The surface this nanobody covered on IreB, a regulatory phosphoprotein from Bacillota, was a patch of helices and loops where arginines and tyrosines lay beside small residues and a glutamate.

Target sequence: MDLTPQERQVLEVVFTALQERGYDPARQLAHFLVTGEPAYITAHRGARTQAQRLDRVRLVEALVRAYLEPQFRPSSSGNDSPHEGGRAGSG

Starting nanobody: EVQLVESGGGVVQPGGSLRLSCVASRIIYRIKLVAWYRQTPGNQRDWLASIDDEDNLLYADSVKGRFTVSRDNAKNTVYLQMNSLRPEDTALYYCRDLFRGYWGQGTLVTVSS

This is the structural model for those sequences.
Amino acid sequence: MDLTPQERQVLEVVFTALQERGYDPARQLAHFLVTGEPAYITAHRGARTQAQRLDRVRLVEALVRAYLEPQFRPSSSGNDSPHEGGRAGSG
Amino acid sequence: EVQLVESGGGVVQPGGSLRLSCVASRIIYRIKLVAWYRQTPGNQRDWLASIDDEDNLLYADSVKGRFTVSRDNAKNTVYLQMNSLRPEDTALYYCRDLFRGYWGQGTLVTVSS
């Protein structure tokens, strides 16, 4: 389960805008994704409006799969396989 | 350690006004991103309004037009102006720093019916 191109674009805009205003982007995004409160996202560069376009449940599911599924694959010796669903772990 | 401190709560008649203040317990801590919440017994805290570091404002539909958030940077203070108060506005009011996650202890607002 990969992020859509639109999800990637929105996350880049939001992360960059939060960083430019001196926030910890991961912290602010985590609170927004869990609560749905748009106040966690800066209005800078339209980031708050862009964040509200996300399907938060779908995005969180994609991120969780990207992090956890490589760790539970049968016969895997590590996280170096490129063909599992989702993205490599966040960090 | 930083805490937020709310003040300005009290008892007011319906239709009245109150202004709440939110400050940091440490003067060196510059308040950046603040949201206001309220809570009635047995319920979760409800988000009401916010002001960010560029003074962008956001309001819940339930208070839009009656409540106004503002900031005085010289005093490092965020305000919640509450007008046209109703008995259903009776609650414990909190400010929260969404930049670091600090809460206040709350200030009680009672609107007598």

All structures and outcomes here were computed, with each swap's effect inferred from a predicted interface and never measured. Numbering runs sequentially along each chain, without an antibody scheme.

In the starting design, which was the first lead, the binder's CDR2 offered acidic side chains to target Arg21 and Arg48. Its CDR1 rested against target Tyr23, and its CDR3 reached from there to Arg27, Gln28, Ala39 and Tyr40. Framework Tyr37 hydrogen-bonded to target Glu37.

The first mutant changed Arg96 to Glu and Arg100 to Trp in the binder's CDR3, and predicted affinity fell far below the current lead's. Arg96 had hydrogen-bonded to target Tyr40, while Arg100 only grazed target Arg27. The mutant could not be placed reliably, so its contacts were unknown. Glutamate is shorter and cannot donate a hydrogen bond as arginine does, which may have mattered.

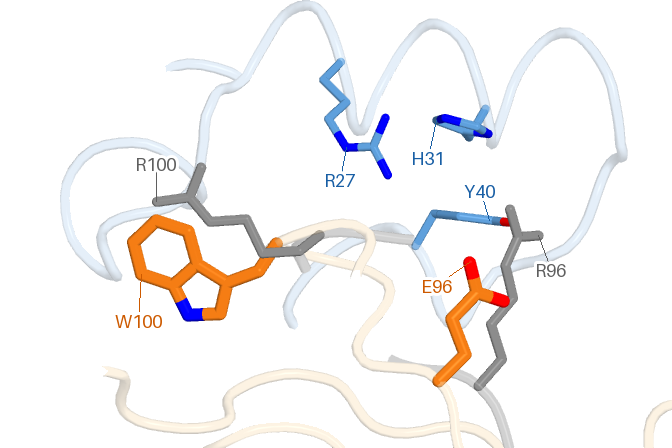
Arg96 to Glu and Arg100 to Trp, with old side chains gray, new ones orange, and target Arg27, His31 and Tyr40 blue. Here and below, any dashes link polar atoms that lie close in one sampled model; the description keeps to bonds found in a majority of the models.

With Leu98 to Phe and Gly101 to Ala in CDR3, the binder was predicted to badly underperform the lead. Leu98 had nestled against target Ala39 and Tyr40, its backbone hydrogen-bonding to Arg27 and Gln28, whereas Gly101 hardly reached target Arg27. No dependable pose emerged. A rigid ring may have fitted the leucine's site poorly, or losing glycine may have restricted the loop.

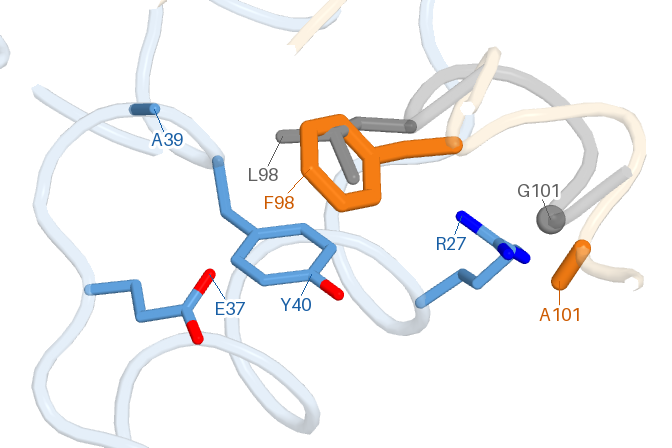
Leu98 to Phe and Gly101 to Ala, laid onto the earlier pose, with target Arg27, Glu37, Ala39 and Tyr40.

Leu33 to Phe in CDR1, together with Phe99 to Leu in CDR3, probably left the binder holding the target far less tightly. Both original side chains had leaned on target Tyr23, and the backbone of Phe99 had bonded to target Arg27. The new binding mode was uncertain, but the swaps suggested that greasy side chains around that tyrosine were not freely interchangeable.

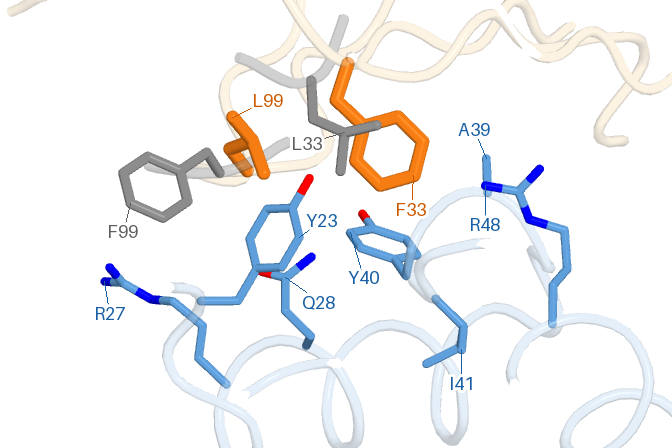
Leu33 to Phe and Phe99 to Leu, with target Tyr23, Arg27, Gln28 and Tyr40.

When Ser50 to Thr in CDR2 accompanied Phe99 to Leu, the modelled interaction was severely undermined. Ser50 had only brushed target Ala39, and threonine added a methyl group there. Without a trustworthy pose, crowding at that spot could not be told apart from the loss of the binder's ring beside target Tyr23.

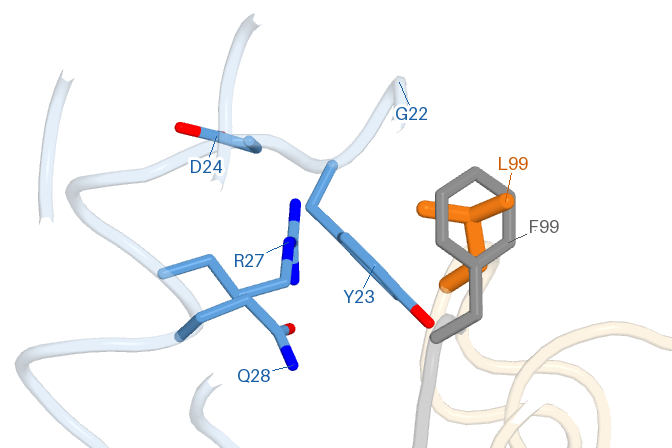
Phe99 to Leu, with target Gly22, Tyr23, Arg27 and Gln28.

The next mutant carried Asp53 to Pro in CDR2 and Phe99 to Gln, and its computed affinity dropped sharply. Asp53 had formed a salt bridge with target Arg21 and had both touched and hydrogen-bonded to Tyr23. Proline removes that charge and constrains the backbone, a plausible cost, though the unresolved pose left glutamine's share unknown.

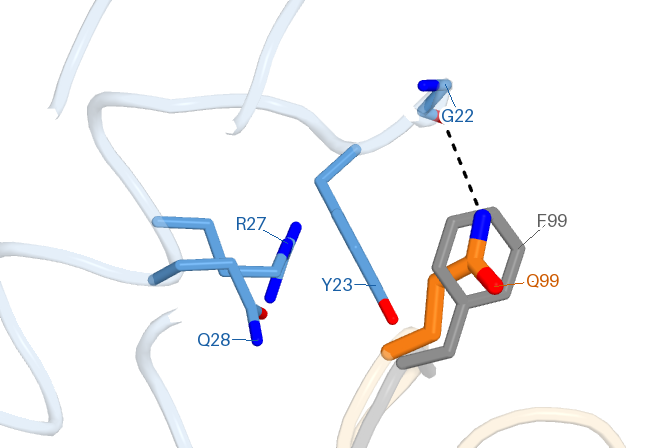
Phe99 to Gln, with target Gly22, Tyr23, Arg27 and Gln28.

With Leu33 to Thr and Asp53 to Asn, the binder fell far short of the lead in the prediction and found no convincing position. Both swaps altered neighbors of target Tyr23. Threonine offers less hydrophobic surface than leucine, and asparagine keeps aspartate's shape but cannot form its salt bridge with target Arg21.

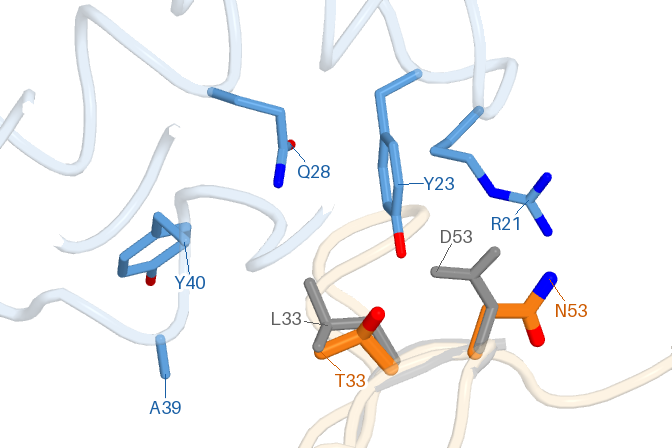
Leu33 to Thr and Asp53 to Asn, laid onto the earlier pose, with target Arg21, Tyr23 and Tyr40.

Pairing Phe99 to Leu with Gly101 to Ala probably loosened the binder's grip. The loss was clear, though smaller than in the earlier Leu99 mutants, so the accompanying swap evidently mattered. The binder again lost its ring beside target Tyr23, but the pose was too uncertain to explain the difference.

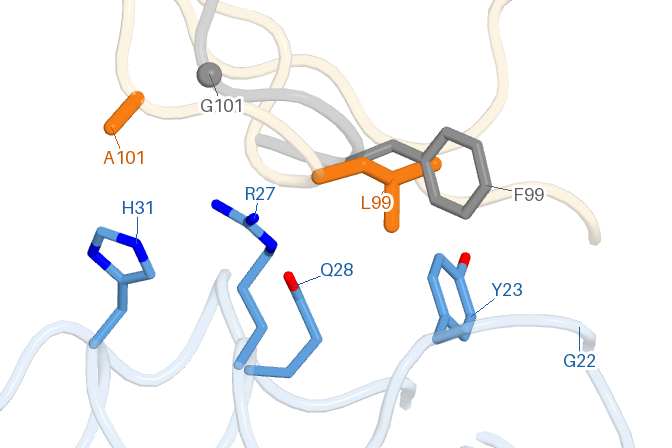
Phe99 to Leu and Gly101 to Ala, with target Tyr23, Arg27, Gln28 and His31.

After Leu33 to Glu and Phe99 to Asn, the predicted interaction was badly weakened, and the complex could not be modelled with confidence. Both hydrophobic contacts with target Tyr23 had been handed to polar side chains. Burying a charge where the binder's Leu33 had sat could have been especially costly.

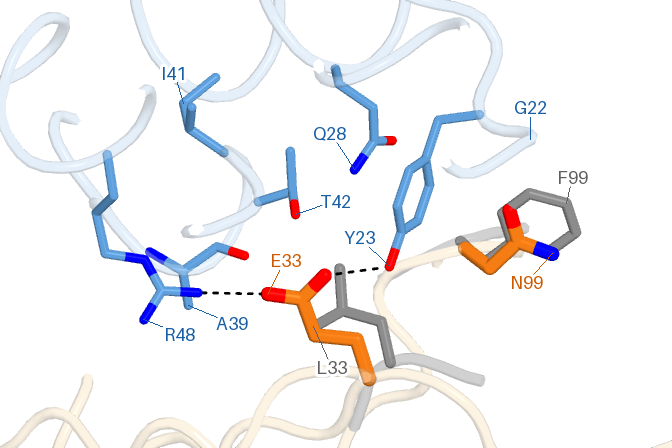
Leu33 to Glu and Phe99 to Asn, with target Tyr23, Gln28, Ala39 and Arg48.

Another mutant combined Asn56 to Asp in CDR2 with Phe99 to Ser, and predicted affinity rose far above the lead's. Asn56 had simply rested on target Ala43, whereas Asp56 formed a salt bridge with target Arg48. Ser99 kept both the contact with target Tyr23 and the backbone bond to Arg27, so neither required a ring.

Elsewhere, the binder's Asp52 traded target Arg48 for Arg21, Asp53 let go of target Tyr23, and Lys32 picked up target Gly22. Binder Arg96 came close to the like charge of target Arg27. The new salt bridge was an appealing explanation, but neither swap was tested alone. This mutant became the current lead.

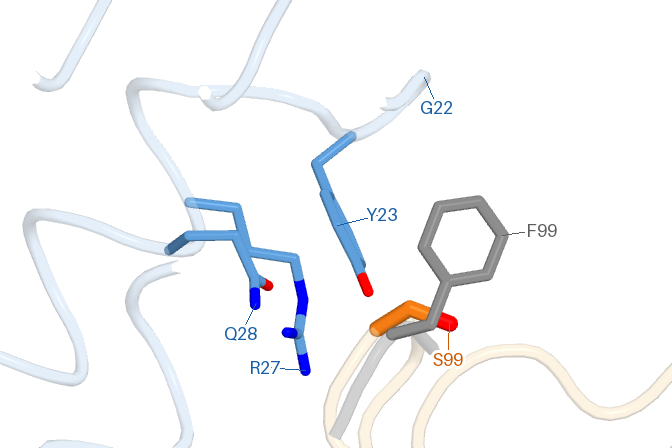
Phe99 to Ser, with target Gly22, Tyr23, Arg27 and Gln28.

With Asp52 to Gln and Leu98 to Asp added, the binder was predicted to trail the new lead by a wide margin. No reliable pose was found. Glutamine could not replace the salt bridge to target Arg21, and aspartate put a charge where leucine had covered target Ala39 and Tyr40. Either could have been responsible.

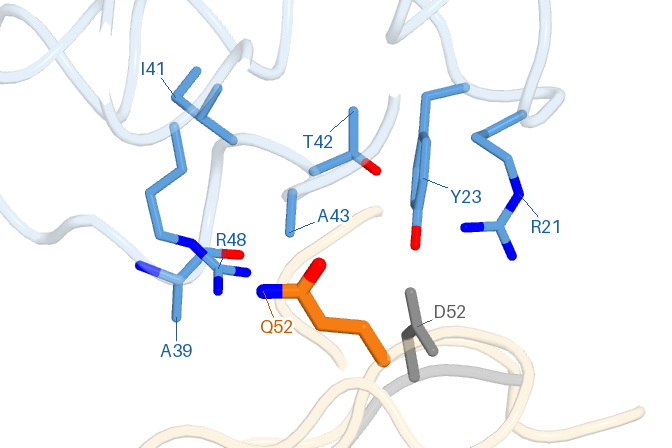
Asp52 to Gln, laid onto the earlier pose, with target Arg21, Tyr23, Ala43 and Arg48.

Ser99 to Tyr with Arg100 to Phe probably left the binder attached less tightly. Tyr99 still touched target Tyr23 and bonded to the backbone of Gly22, but lost the serine's backbone bond to Arg27. Phe100 kept the backbone bond that Arg100 made to target Arg27 in the lead. Adjacent rings may have been awkward for the loop, though the contacts alone did not settle this.

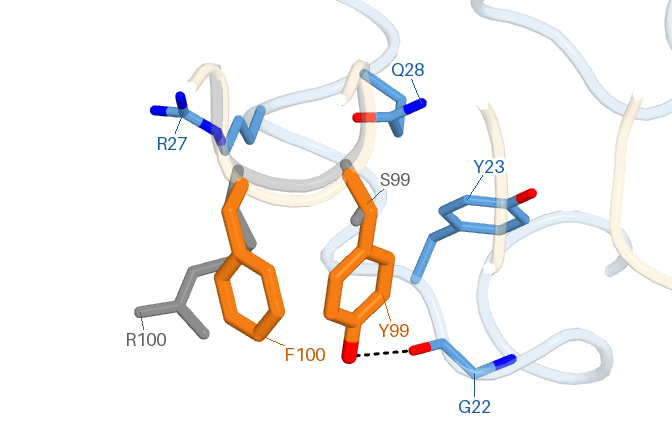
Ser99 to Tyr and Arg100 to Phe, with target Gly22, Tyr23, Arg27 and Gln28.

With Ser99 to Thr and Arg100 to Glu, the modelled interaction was reinforced. Both positions lost their backbone bonds to target Arg27. Thr99 only skimmed target Tyr23, Arg27 and Gln28, and Glu100 lay just within reach of Arg27 without forming a salt bridge.

However, binder Asp52 gained a hydrogen bond to target Tyr23, Asp56 gained one to the backbone of target Ala43, and Arg96 no longer crowded target Arg27. A less positive CDR3 may have suited this arginine-rich surface and let the binder settle better. Both swaps were carried forward as the current lead.

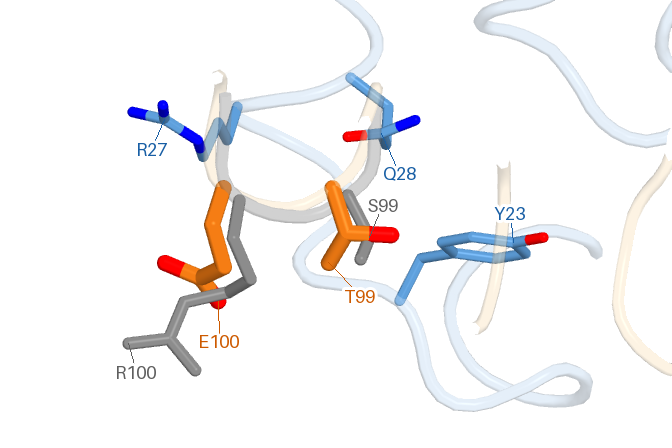
Ser99 to Thr and Arg100 to Glu, with target Tyr23, Arg27 and Gln28.

A mutant with Leu33 to Thr and Arg96 to Asn had much lower predicted affinity than that lead. Thr33 exchanged hydrophobic contact with target Tyr23 for a hydrogen bond, while the shorter Asn96 lost the bond to target Tyr40. The binder's CDR2 also shifted, with Asp52 leaving target Tyr23 for Ala43 and Arg48, and Asp56 losing its bond to Ala43. The new polar contacts apparently did not repay the losses.

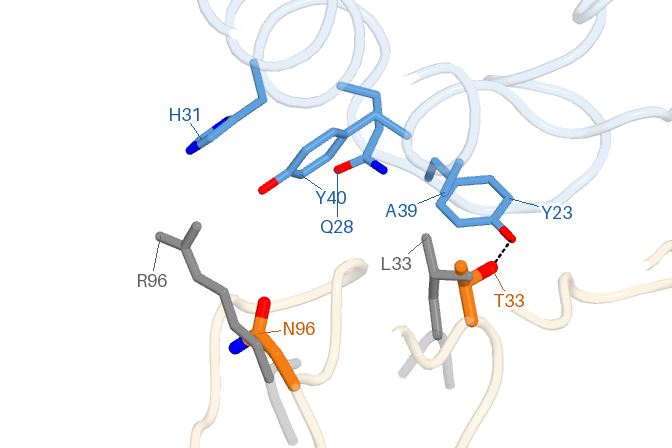
Leu33 to Thr and Arg96 to Asn, with target Tyr23, Gln28, His31 and Tyr40.

Carrying Leu33 to Phe and Leu57 to Ile, the binder was predicted to perform far below the lead, and its placement was uncertain. Leu57 in CDR2 had made only glancing contact with target Arg48. That made the extra bulk beside target Tyr23 the likelier problem, consistent with the earlier Phe33 mutant.

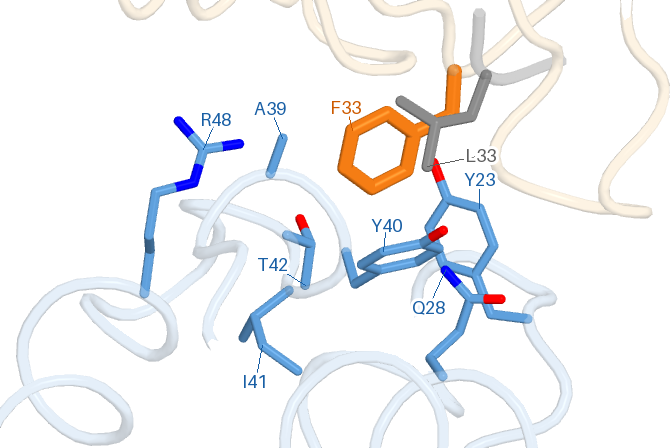
Leu33 to Phe, with target Tyr23, Gln28, Ala39 and Tyr40.

Leu98 to Arg with Thr99 to Ser probably made binding far weaker, and yielded no credible pose. Serine at 99 had served in an earlier lead, so suspicion fell mainly on Arg98. It brought a long, positive side chain to the hydrophobic contact with target Ala39 and Tyr40, near target Arg27.

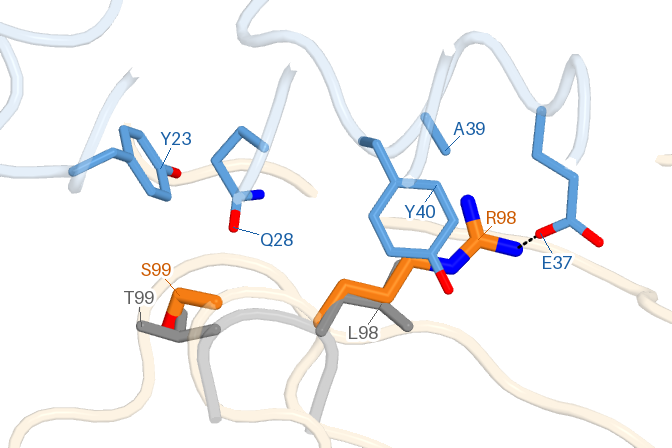
Leu98 to Arg and Thr99 to Ser, with target Gln28, Glu37, Ala39 and Tyr40.

Following Asp52 to Val and Leu57 to Gln, the computed interaction was greatly undermined. Val52 lay against target Tyr23 and Ala39 and bonded to Tyr23 through its backbone, but the salt bridge to Arg21 was gone. Gln57 made no lasting contact. Binder Leu33 gained target Ala39 and Tyr40, while Tyr37 lost target Glu37 and Glu54 lost its packing against target Arg21. Added hydrophobic contact seemed a poor trade for those polar anchors.

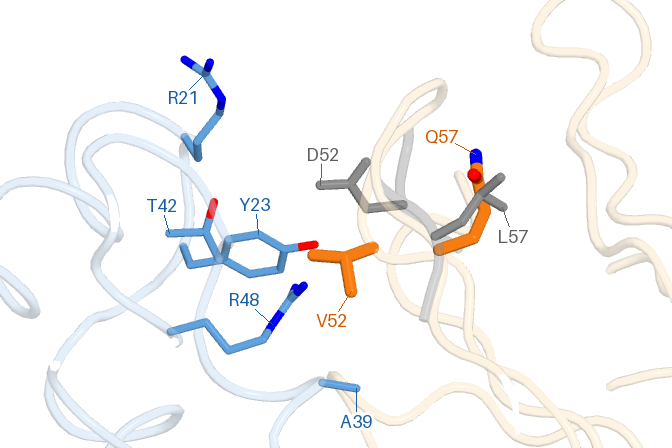
Asp52 to Val and Leu57 to Gln, with target Arg21, Tyr23, Ala39 and Arg48.

With Arg96 to Ala and Leu98 to Val, predicted affinity sank well below the lead's, a large loss with no dependable pose. Both swaps shortened side chains that met target Tyr40. Alanine could not supply arginine's hydrogen bond, and valine may have lacked leucine's reach.

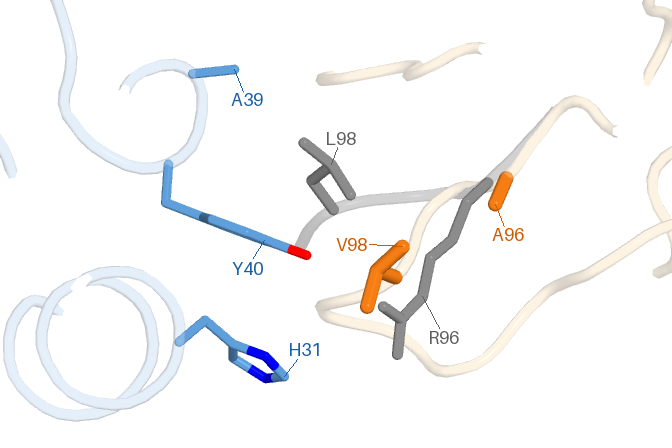
Arg96 to Ala and Leu98 to Val, with target His31, Ala39 and Tyr40.

The best design overall carried Asn56 to Asp, Phe99 to Thr and Arg100 to Glu. It was predicted to bind far better than the start, although its modelled interface was only moderately confident.

Final nanobody: EVQLVESGGGVVQPGGSLRLSCVASRIIYRIKLVAWYRQTPGNQRDWLASIDDEDDLLYADSVKGRFTVSRDNAKNTVYLQMNSLRPEDTALYYCRDLTEGYWGQGTLVTVSS

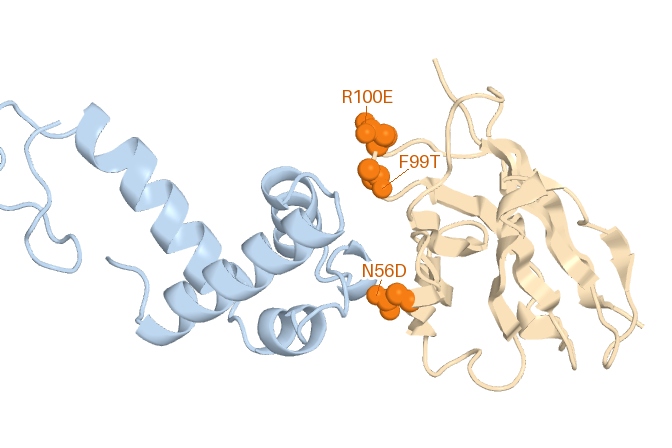
The whole final complex, with the target pale blue, the binder pale orange and side chains differing from the start as orange spheres.

The predictions favored a binder with acidic CDR2 side chains facing the target's arginines: Asp52 for Arg21, with a hydrogen bond to Tyr23, and Asp56 for Arg48. They also favored mid-sized hydrophobic side chains, with binder Leu33 against target Tyr23 and Leu98 against Ala39 and Tyr40, and the long donor Arg96 reaching target Tyr40. Binder Lys32 and Glu54 at target Arg21, Tyr37 at Glu37, Trp47 at Ala39, and Leu58 across Pro38, Ala39 and Arg48 completed the interface, though these were never varied.

Near target Arg27, the preferred combination was a small hydroxyl side chain at binder position 99 and an acid at 100. The predictions argued against replacing either Leu33 or Leu98 with rings, charges or smaller side chains, against replacing Arg96, and against stripping negative charge from CDR2. Since every mutant carried paired swaps, these preferences remained inferences about the individual positions.